# Redesigning a minibinder against a DUF5655 domain-containing protein

The target was a DUF5655 domain-containing protein from Tetragenococcus halophilus.

Target sequence: YKTKRVLFVSFVKKVKKAIEFNAGPDLAMDYPIFLCAKLELISKGNEESQALYHSIKQAILDWDPNIQVTANKHYVSFKRKTNFCDIAIQKKQVKIWLNAKMGDLDDSQNIFRDVTNIGHYGNGDYEVSIQYDTNVEYILSVIKQAWMRGK

Starting minibinder: SEEEEKEEEKEAEELAERVEGMNDDEFKEELKELFEEFLKEVKEENEEQGESKEANEKVDKAKEIVEENFDKVSLKFLVLLIILLALRLIQ

A model of the two together, with the target as the first chain:
């Protein structure tokens, strides 16, 4: 009835989830099985989008190297106890969601879109799409607010 | 199917809850049991599809490799080992 490939996918899914619960998300990332998932999500971007993602990731981890970076089906999540920032690496852009209620963050340049009532990936009400020529320092300042509000 | 995906998610969550807090030796045993369940399913699929005797000999060999090395390998190496053996069996 089930093909061997279906059995394999099911087995791998169970192993991955078990590792996450036993080791915690940070130590789970030391297992090769999770590194491949992150690389797959990143590889969807062109060279510029990948560089932009890595620049943002490095800046976030400079705030606190214990911030957990995990892959799910559609995006990479940055977490303390819960995620505060979700990032999808797309072919020509990087899309970012911040886990905050609209109005809770100081977005003085008004560059994040309110997605409260729109179907979207990621958690929270704030969304932006950025390219390599975007003012990354400003974006990071808003992400940092979401990080500081997180648990 | 969506029903099959929901059931797999429930099973994965039940396993995850069980393994939370286990030390390495306890977790290695749970992974071995999970791998053995996978091997049983592959063997049943091989028999249902009328696969050669050699296909099930590969399943038996995979089980032996894990048993012979279980006490000798770290948790992370055991994970790598069972994934690579599982991949070999579906090719």
């Amino acid at each position: 009835y089930k093909t061997k490939r279906v059995l394999f996918v099911s087995f791998v899914k169970k192993v991955k989830k078990a590792i996450e619960f036993n080791a915690g998300p940070d130590l789970a990332m030391d297992y090769p099985i999770f590194l491949c998932a992150k690389l797959e999500l990143i590889s969807k971007g062109n060279e510029e989008s990948q560089a932009l993602y890595h620049s943002i990731k490095q800046a976030i981890l400079d705030w606190d190297p214990n911030i957990q970076v995990t892959a799910n089906k559609h995006y990479v999540s940055f977490k303390r106890k819960t995620n505060f920032c979700d990032i999808a690496i797309q072919k020509k852009q990087v899309k970012i969601w911040l886990n905050a209620k609209m109005g809770d963050l100081d977005d003085s340049q008004n560059i994040f879109r309110d997605v409260t009532n729109i179907g979207h990936y990621g958690n929270g009400d704030y969304e932006v799409s950025i390219q390599y020529d975007t003012n990354v320092e400003y974006i990071l300042s808003v992400i940092k607010q979401a990080w500081m509000r997180g648990k | 199917s969506e029903e099959e995906e929901k059931e797999e998610e429930k099973e994965a969550e039940e396993l995850a809850e069980r393994v939370e807090g286990m030390n390495d030796d306890e977790f290695k045993e749970e992974l071995k049991e999970l791998f053995e369940e996978f091997l049983k399913e592959v063997k049943e699929e091989n028999e249902e599809q009328g696969e050669s005797k050699e296909a099930n000999e590969k399943v038996d060999k995979a089980k032996e490799i894990v048993e012979e090395n279980f006490d000798k390998v770290s948790l992370k190496f055991l994970v790598l080992l069972i994934i690579l053996l599982a991949l070999r069996l579906i090719q």

Every structure and binding effect described here was predicted by computation, not measured.

## Step 1: p.Val19Ser + p.Phe27Tyr

The binder's Val19, in helix 1, lay against target Ala18 and made a backbone hydrogen bond to Asn22. Its Phe27, in helix 2, covered target Ala18, Ile19 and Asn22. Predicted affinity hardly moved, and the starting design remained the template. Ser19 had no stable partner and Tyr27 kept only Asn22, but new contacts between helix 4 and target Met29, Tyr31 and Pro32 may have compensated.

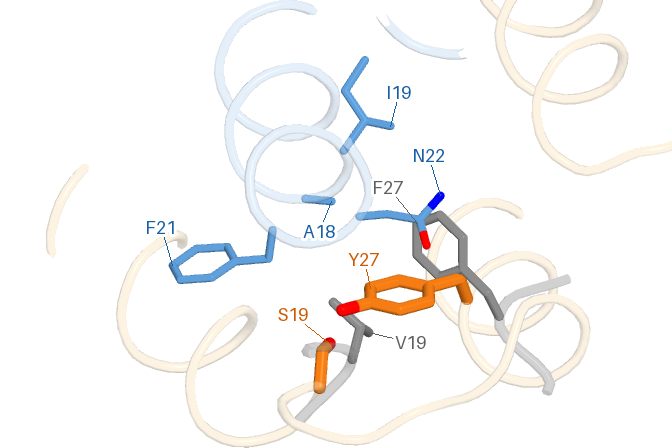
The site of p.Val19Ser + p.Phe27Tyr near target Ala18, Ile19, Phe21 and Asn22, with old side chains gray, new ones orange and target residues blue. Throughout, dashed lines are the polar contacts of just the one model drawn; the discussion ignores those that don't recur across predictions.

## Step 2: p.Phe27Tyr

Here the binder's Phe27, over target Ala18, Ile19 and Asn22, was replaced on its own. The predicted effect was negative, and the substitution was dropped. The variant could not be placed reliably on the target. A hydroxyl may suit this largely nonpolar patch poorly, although its tolerance alongside Ser19 suggests that the cost depends on the neighbors.

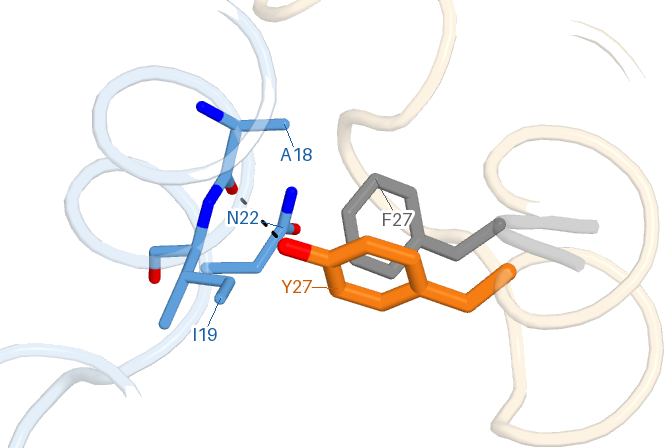
p.Phe27Tyr beside target Ala18, Ile19 and Asn22.

## Step 3: p.Glu48Ile

Glu48, in binder helix 2, was hydrogen-bonded to the backbone of target Tyr1. The change was neutral for predicted affinity, so the template stood. Isoleucine cannot make that side-chain bond and found no lasting contact instead. A bond to a presumably mobile chain end was probably worth little.

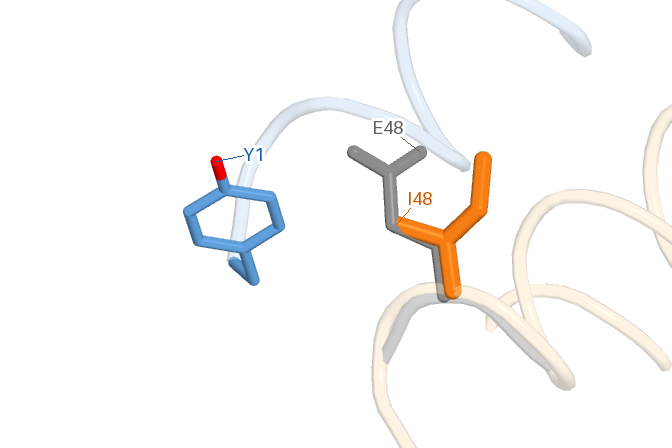
p.Glu48Ile next to target Tyr1.

## Step 4: p.Glu13Pro + p.Leu15Phe + p.Glu45Arg + p.Ile83Arg

In binder helix 1, Glu13 grazed target Lys17, and Leu15 rested on Lys14 and Ala18. Glu45 in helix 2 bonded to the target's Tyr1 backbone, while Ile83 in helix 4 met Phe11 and Ile33.

Together these substitutions were predicted to destabilize the complex, and none was kept. No dependable binding geometry emerged. Proline can break a helix, and arginine at 83 would bring charge into a hydrophobic patch, but neither was tested alone.

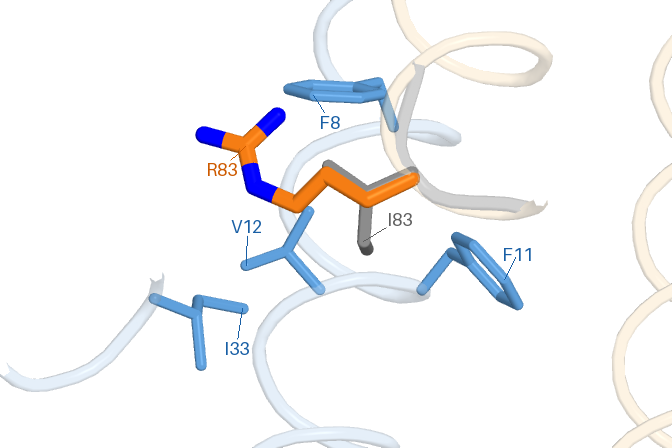
p.Ile83Arg, with the variant superposed on the earlier design's pose, near target Phe8, Phe11, Val12 and Ile33.

## Step 5: p.Glu5Trp + p.Val42Leu + p.Lys76Tyr + p.Ala86Ile

The binder's Glu5, in helix 1, had no regular partner, and Val42 in helix 2 only brushed target Lys4 and Leu7. In helix 4, Lys76 formed a salt bridge with target Asp30 and leaned on Tyr31, while Ala86 sat against Phe8 and Phe11.

Predicted affinity decreased, leaving the template unchanged. The variant's position on the target was uncertain. Losing the salt bridge or crowding the phenylalanines with a branched isoleucine could each have contributed.

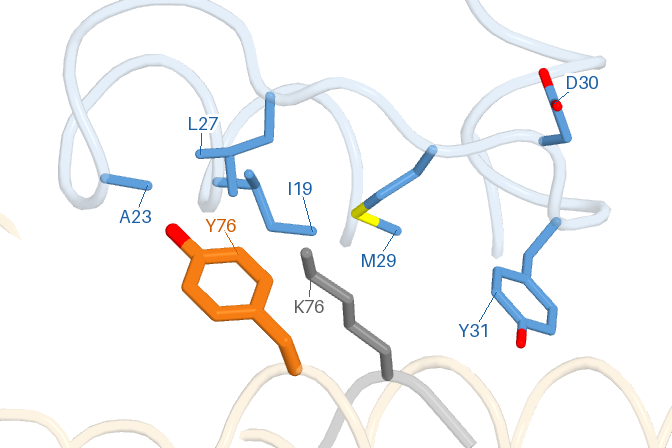
p.Lys76Tyr among target residues including Ile19, Met29, Asp30 and Tyr31.

## Step 6: p.Glu8Ser + p.Glu20Lys

Both binder residues were marginal: Glu8 in helix 1 skimmed target Ser10, and Glu20, in the following loop, skimmed Phe21. The modelled interface improved, and this variant became the template. Ser8 made a hydrogen bond to target Ser10, while Lys20 stayed peripheral and the binder's Ala12 lost contact with Lys17. The short hydroxyl side chain may have fitted better than glutamate, though the charge reversal at 20 could also have mattered.

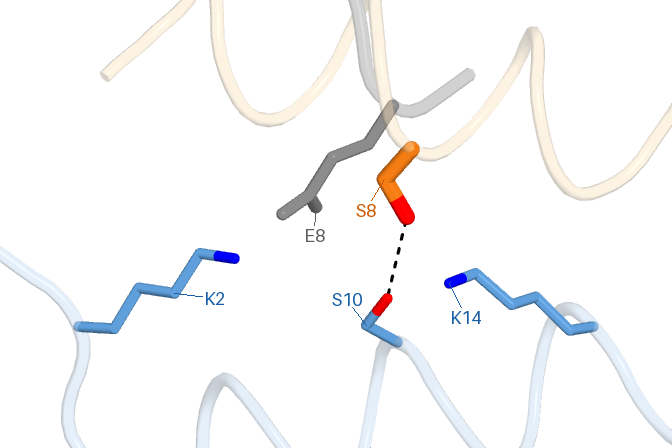
p.Glu8Ser with target Lys2, Ser10 and Lys14.

## Step 7: p.Glu11Thr + p.Met22Trp + p.Glu51Arg + p.Leu80Phe

The binder's Glu11, in helix 1, formed a salt bridge with target Lys14. In the loops, Met22 made a backbone hydrogen bond to target Asn22 and Glu51 lightly touched Lys4. Leu80 in helix 4 lay on Pro32.

The predicted effect was strongly negative, and the set was discarded. With no trustworthy arrangement to inspect, the cause stayed open. Removing acids near target lysines and adding bulky rings were both plausible liabilities.

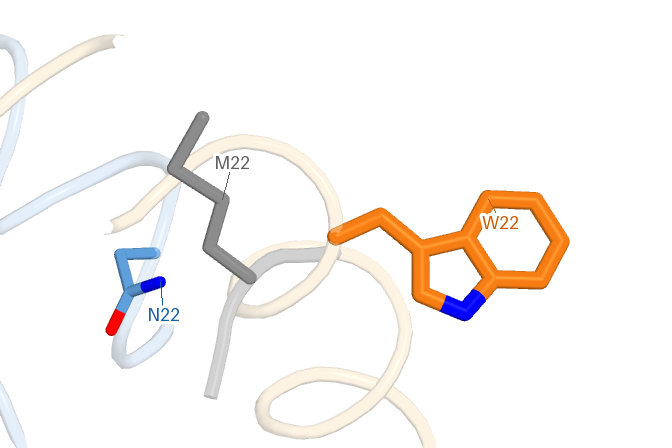
p.Met22Trp near target Asn22, with the variant overlaid on the earlier design's pose.

## Step 8: p.Ala16Asp + p.Lys20His + p.Leu34Val + p.Leu80Met

Ala16 in binder helix 1 sat against target Lys17 and Phe21, with Lys20 just reaching Phe21. Leu34 in helix 2 spanned target Phe11, Lys14 and Val15, and Leu80 met Pro32.

This combination was expected to reduce affinity sharply, so the template was retained. The chains could not be docked with confidence. Aspartate may have been unwelcome against an aromatic ring, and valine may have been too short to replace Leu34.

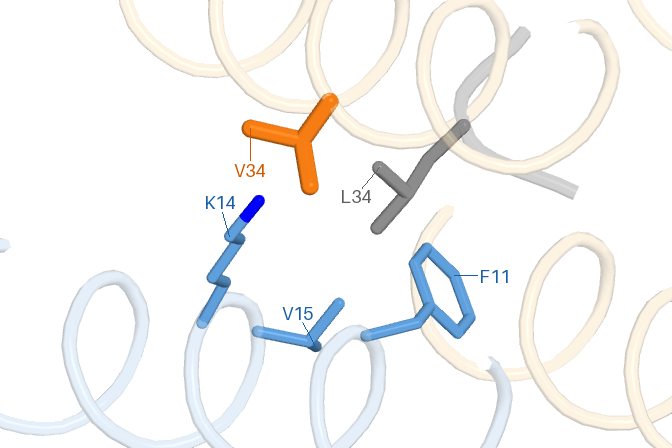
p.Leu34Val facing target Phe11, Lys14 and Val15.

## Step 9: p.Leu15Phe + p.Phe27Leu + p.Glu41Asp + p.Leu80Val

In the template, Leu15 touched target Ala18, Phe27 covered Ala18, Ile19 and Asn22, and Leu80 rested on Pro32. Glu41, in helix 2, lay along target Leu7 and formed a salt bridge with Lys2. Predicted affinity increased, and all four substitutions entered the template.

Phe15 reached target Lys14 as well as Ala18, and Val80 added Leu35. Leu27 kept only Asn22, and Asp41 only Leu7. Along helix 1, Ser8 switched its hydrogen bond to target Lys13, Glu9 gained a salt bridge to Lys17, and Glu11 and Glu13 lost theirs. The benefit may have come from this overall repacking, with no single substitution identifiable as the cause.

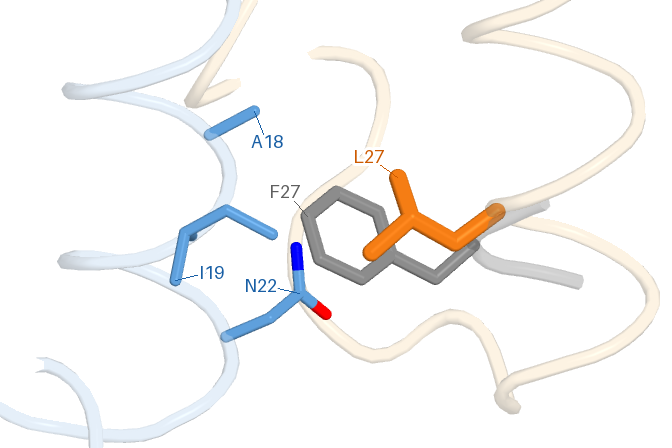
p.Phe27Leu near target Ala18, Ile19 and Asn22.

## Step 10: p.Phe15Leu + p.Glu45Arg

The binder's Phe15 lay across target Lys14 and Ala18, and Glu45 rested against Lys4. The modelled interface deteriorated badly, and the pair was rejected. Leu15 lost Ala18, and Ser8 lost its bond to Lys13. Arg45 spread over target Tyr1, Lys2 and Lys4 and bonded to the Lys2 backbone. Those extra contacts put a positive charge among lysines, which may have compounded the loss of the ring.

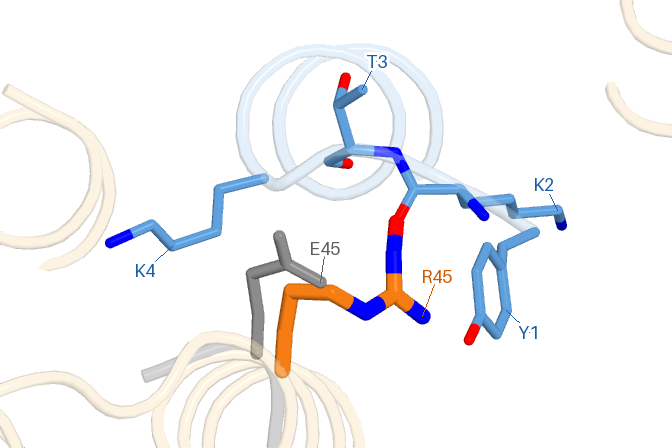
p.Glu45Arg alongside target Tyr1, Lys2, Thr3 and Lys4.

## Step 11: p.Ile82Leu

Ile82, in binder helix 4, contacted the ring of target Phe11. Predicted affinity was essentially unchanged, and isoleucine stayed in the template. Leu82 made the same contact, and the binder's Lys76 picked up target Asp30. The site apparently accepted either shape of aliphatic side chain.

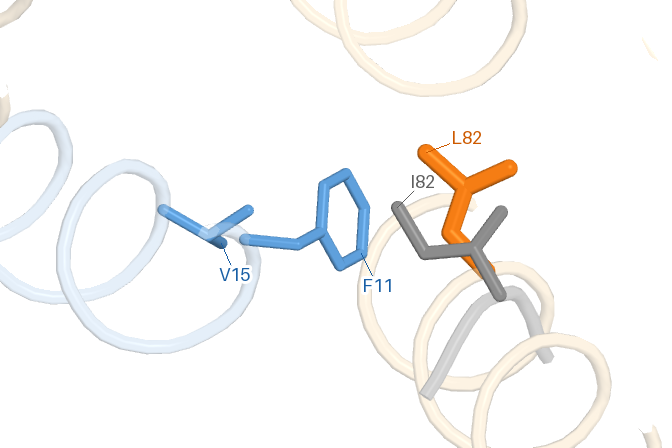
p.Ile82Leu by target Phe11 and Val15.

## Step 12: p.Leu87Val + p.Leu89Gln

Near the end of binder helix 4, Leu87 bridged target Phe8 and Leu39, while Leu89 merely grazed Lys4. The pair made no appreciable difference to the modelled interface and was not adopted. Val87 held Phe8 but fell short of Leu39, and Gln89 remained marginal. Leucine's contact with Leu39 may have contributed little, unless the glutamine offset its loss.

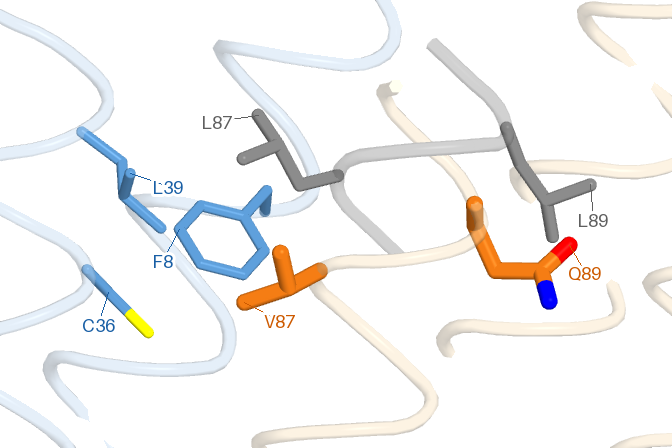
p.Leu87Val + p.Leu89Gln with target Phe8, Cys36 and Leu39.

## Step 13: p.Ser8Glu + p.Phe15Leu

These substitutions restored the binder's starting residues where Ser8 bonded to target Lys13 and Phe15 covered Lys14 and Ala18. The reversal was expected to reduce affinity and was not carried forward. Glu8 only brushed target Ser10 and Lys13. Leu15 kept both partners, but the binder's Ala12 lost Lys13 and Lys14. Although salt bridges formed elsewhere, helix 1 probably sat less snugly without the serine, the ring or both.

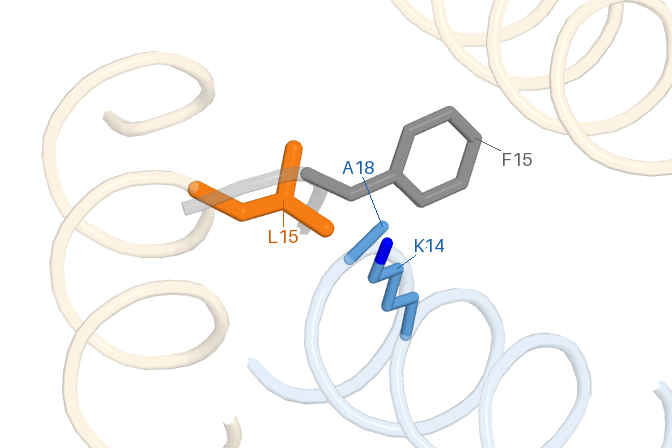
p.Phe15Leu against target Lys14 and Ala18.

## Step 14: p.Leu34Asp + p.Phe38Val

In binder helix 2, Leu34 lay against target Phe11 and Lys14, and Phe38 nestled among Leu7, Phe8 and Phe11. Predicted affinity fell, so the template was kept. Asp34 still touched Phe11 and formed a salt bridge with Lys14, while Val38 retained the ring's partners. The new charge pair probably could not repay the lost hydrophobic bulk and the cost of a carboxylate beside Phe11.

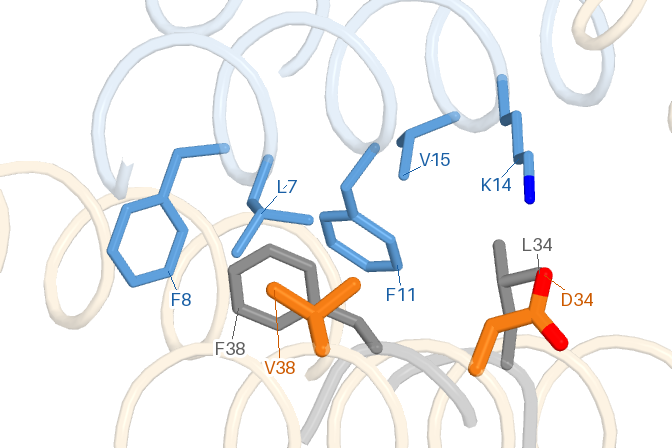
p.Leu34Asp + p.Phe38Val opposite target Leu7, Phe8, Phe11, Lys14 and Val15.

## Step 15: p.Leu87Phe

The binder's Leu87, in helix 4, contacted target Phe8 and Leu39. This single substitution was predicted to stabilize the complex substantially, and it joined the template. Phe87 kept both partners and extended to Ser43. Elsewhere, the binder's Glu9 moved its salt bridge from target Lys17 to Lys13. The larger ring likely filled a hydrophobic recess that leucine and valine had both left partly empty.

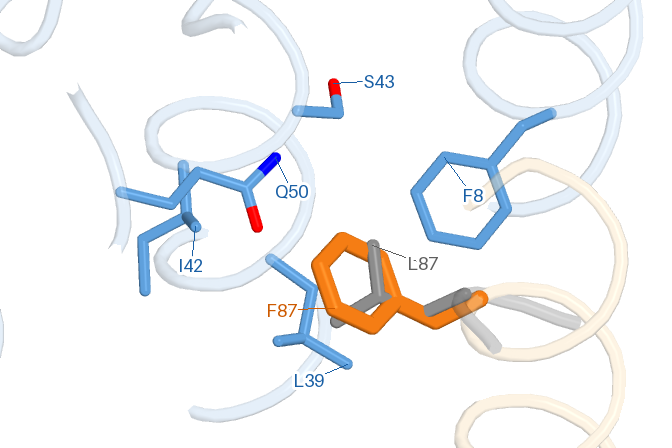
p.Leu87Phe amid target Phe8, Leu39, Ile42, Ser43 and Gln50.

## Step 16: p.Glu5Arg + p.Glu45Thr + p.Lys76Met + p.Ile90Thr

The binder's Glu5 formed a salt bridge with target Lys13 but also lay near the like-charged Glu40. Glu45 skimmed target Thr3 and Lys4, Lys76 rested on Met29 and Pro32, and Ile90 in helix 4 met Lys4 and Phe8.

The predicted effect was negative, and the template stood. Thr45 lay against Lys4, and Met76 and Thr90 kept their predecessors' partners. Arg5 gave up the salt bridge to Lys13, as did the binder's Glu9. Weaker charge pairing and a more polar neighbor for Phe8 may both have hurt.

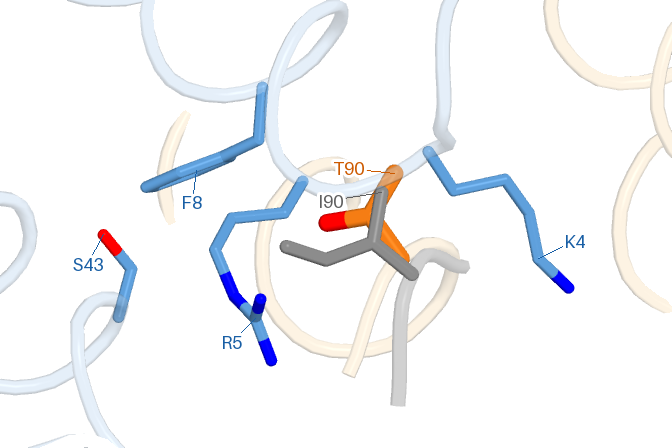
p.Ile90Thr near target Lys4, Arg5, Phe8 and Ser43.

## Step 17: p.Leu75Arg + p.Ala86Asp

In binder helix 4, Leu75 touched target Met29, and Ala86 was tucked against Phe8 and Phe11. Predicted affinity dropped steeply, and neither substitution was retained. No credible complex was obtained. Both changes put charge on nonpolar contacts, and aspartate against the phenylalanines seemed especially costly, though it was not tested separately.

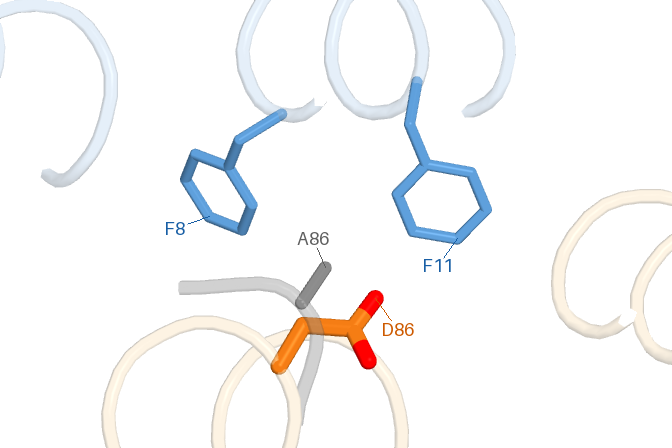
p.Ala86Asp facing target Phe8 and Phe11.

## The final design and what the target wants

The best design came from step 15 and carried p.Glu8Ser + p.Leu15Phe + p.Glu20Lys + p.Phe27Leu + p.Glu41Asp + p.Leu80Val + p.Leu87Phe. Its interface was modelled with confidence, and its predicted affinity was far above that of the start.

Final sequence: SEEEEKESEKEAEEFAERVKGMNDDELKEELKELFEEFLKDVKEENEEQGESKEANEKVDKAKEIVEENFDKVSLKFLVVLIILLAFRLIQ

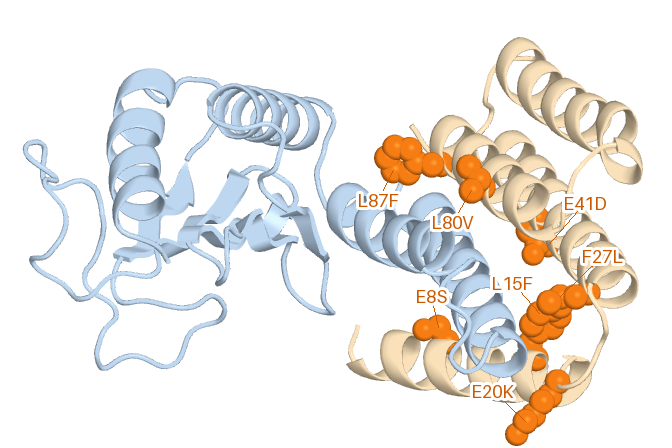
The whole final complex, with the target pale blue, the binder pale orange and side chains that differ from the start as orange spheres.

The predictions favored a hydrophobic center, with binder Leu34, Phe35, Phe38, Ile82, Ile83, Ala86 and Ile90 covering the surface around target Leu7, Phe8, Phe11 and Val15. The clearest preference was for phenylalanine at binder position 87, reaching target Phe8, Leu39 and Ser43. Position 82 accepted leucine or isoleucine, whereas 86 appeared best left small and nonpolar.

Around that center, the favored designs had Ser8 and acidic residues at 5 and 9 facing target Lys13, a ring at 15 over Lys14 and Ala18, and aliphatic side chains at 27 and 80. Binder backbone bonds to target Asn22 completed the edge, while the bond from Glu48 seemed dispensable.

The predictions argued against charge at binder positions 34, 75, 83 and 86, arginine at 45 beside the target's lysines, proline within helix 1 and shrinking Phe38. These warnings, like the preferences around the center, rested mostly on combined substitutions and were less certain than the case for Phe87.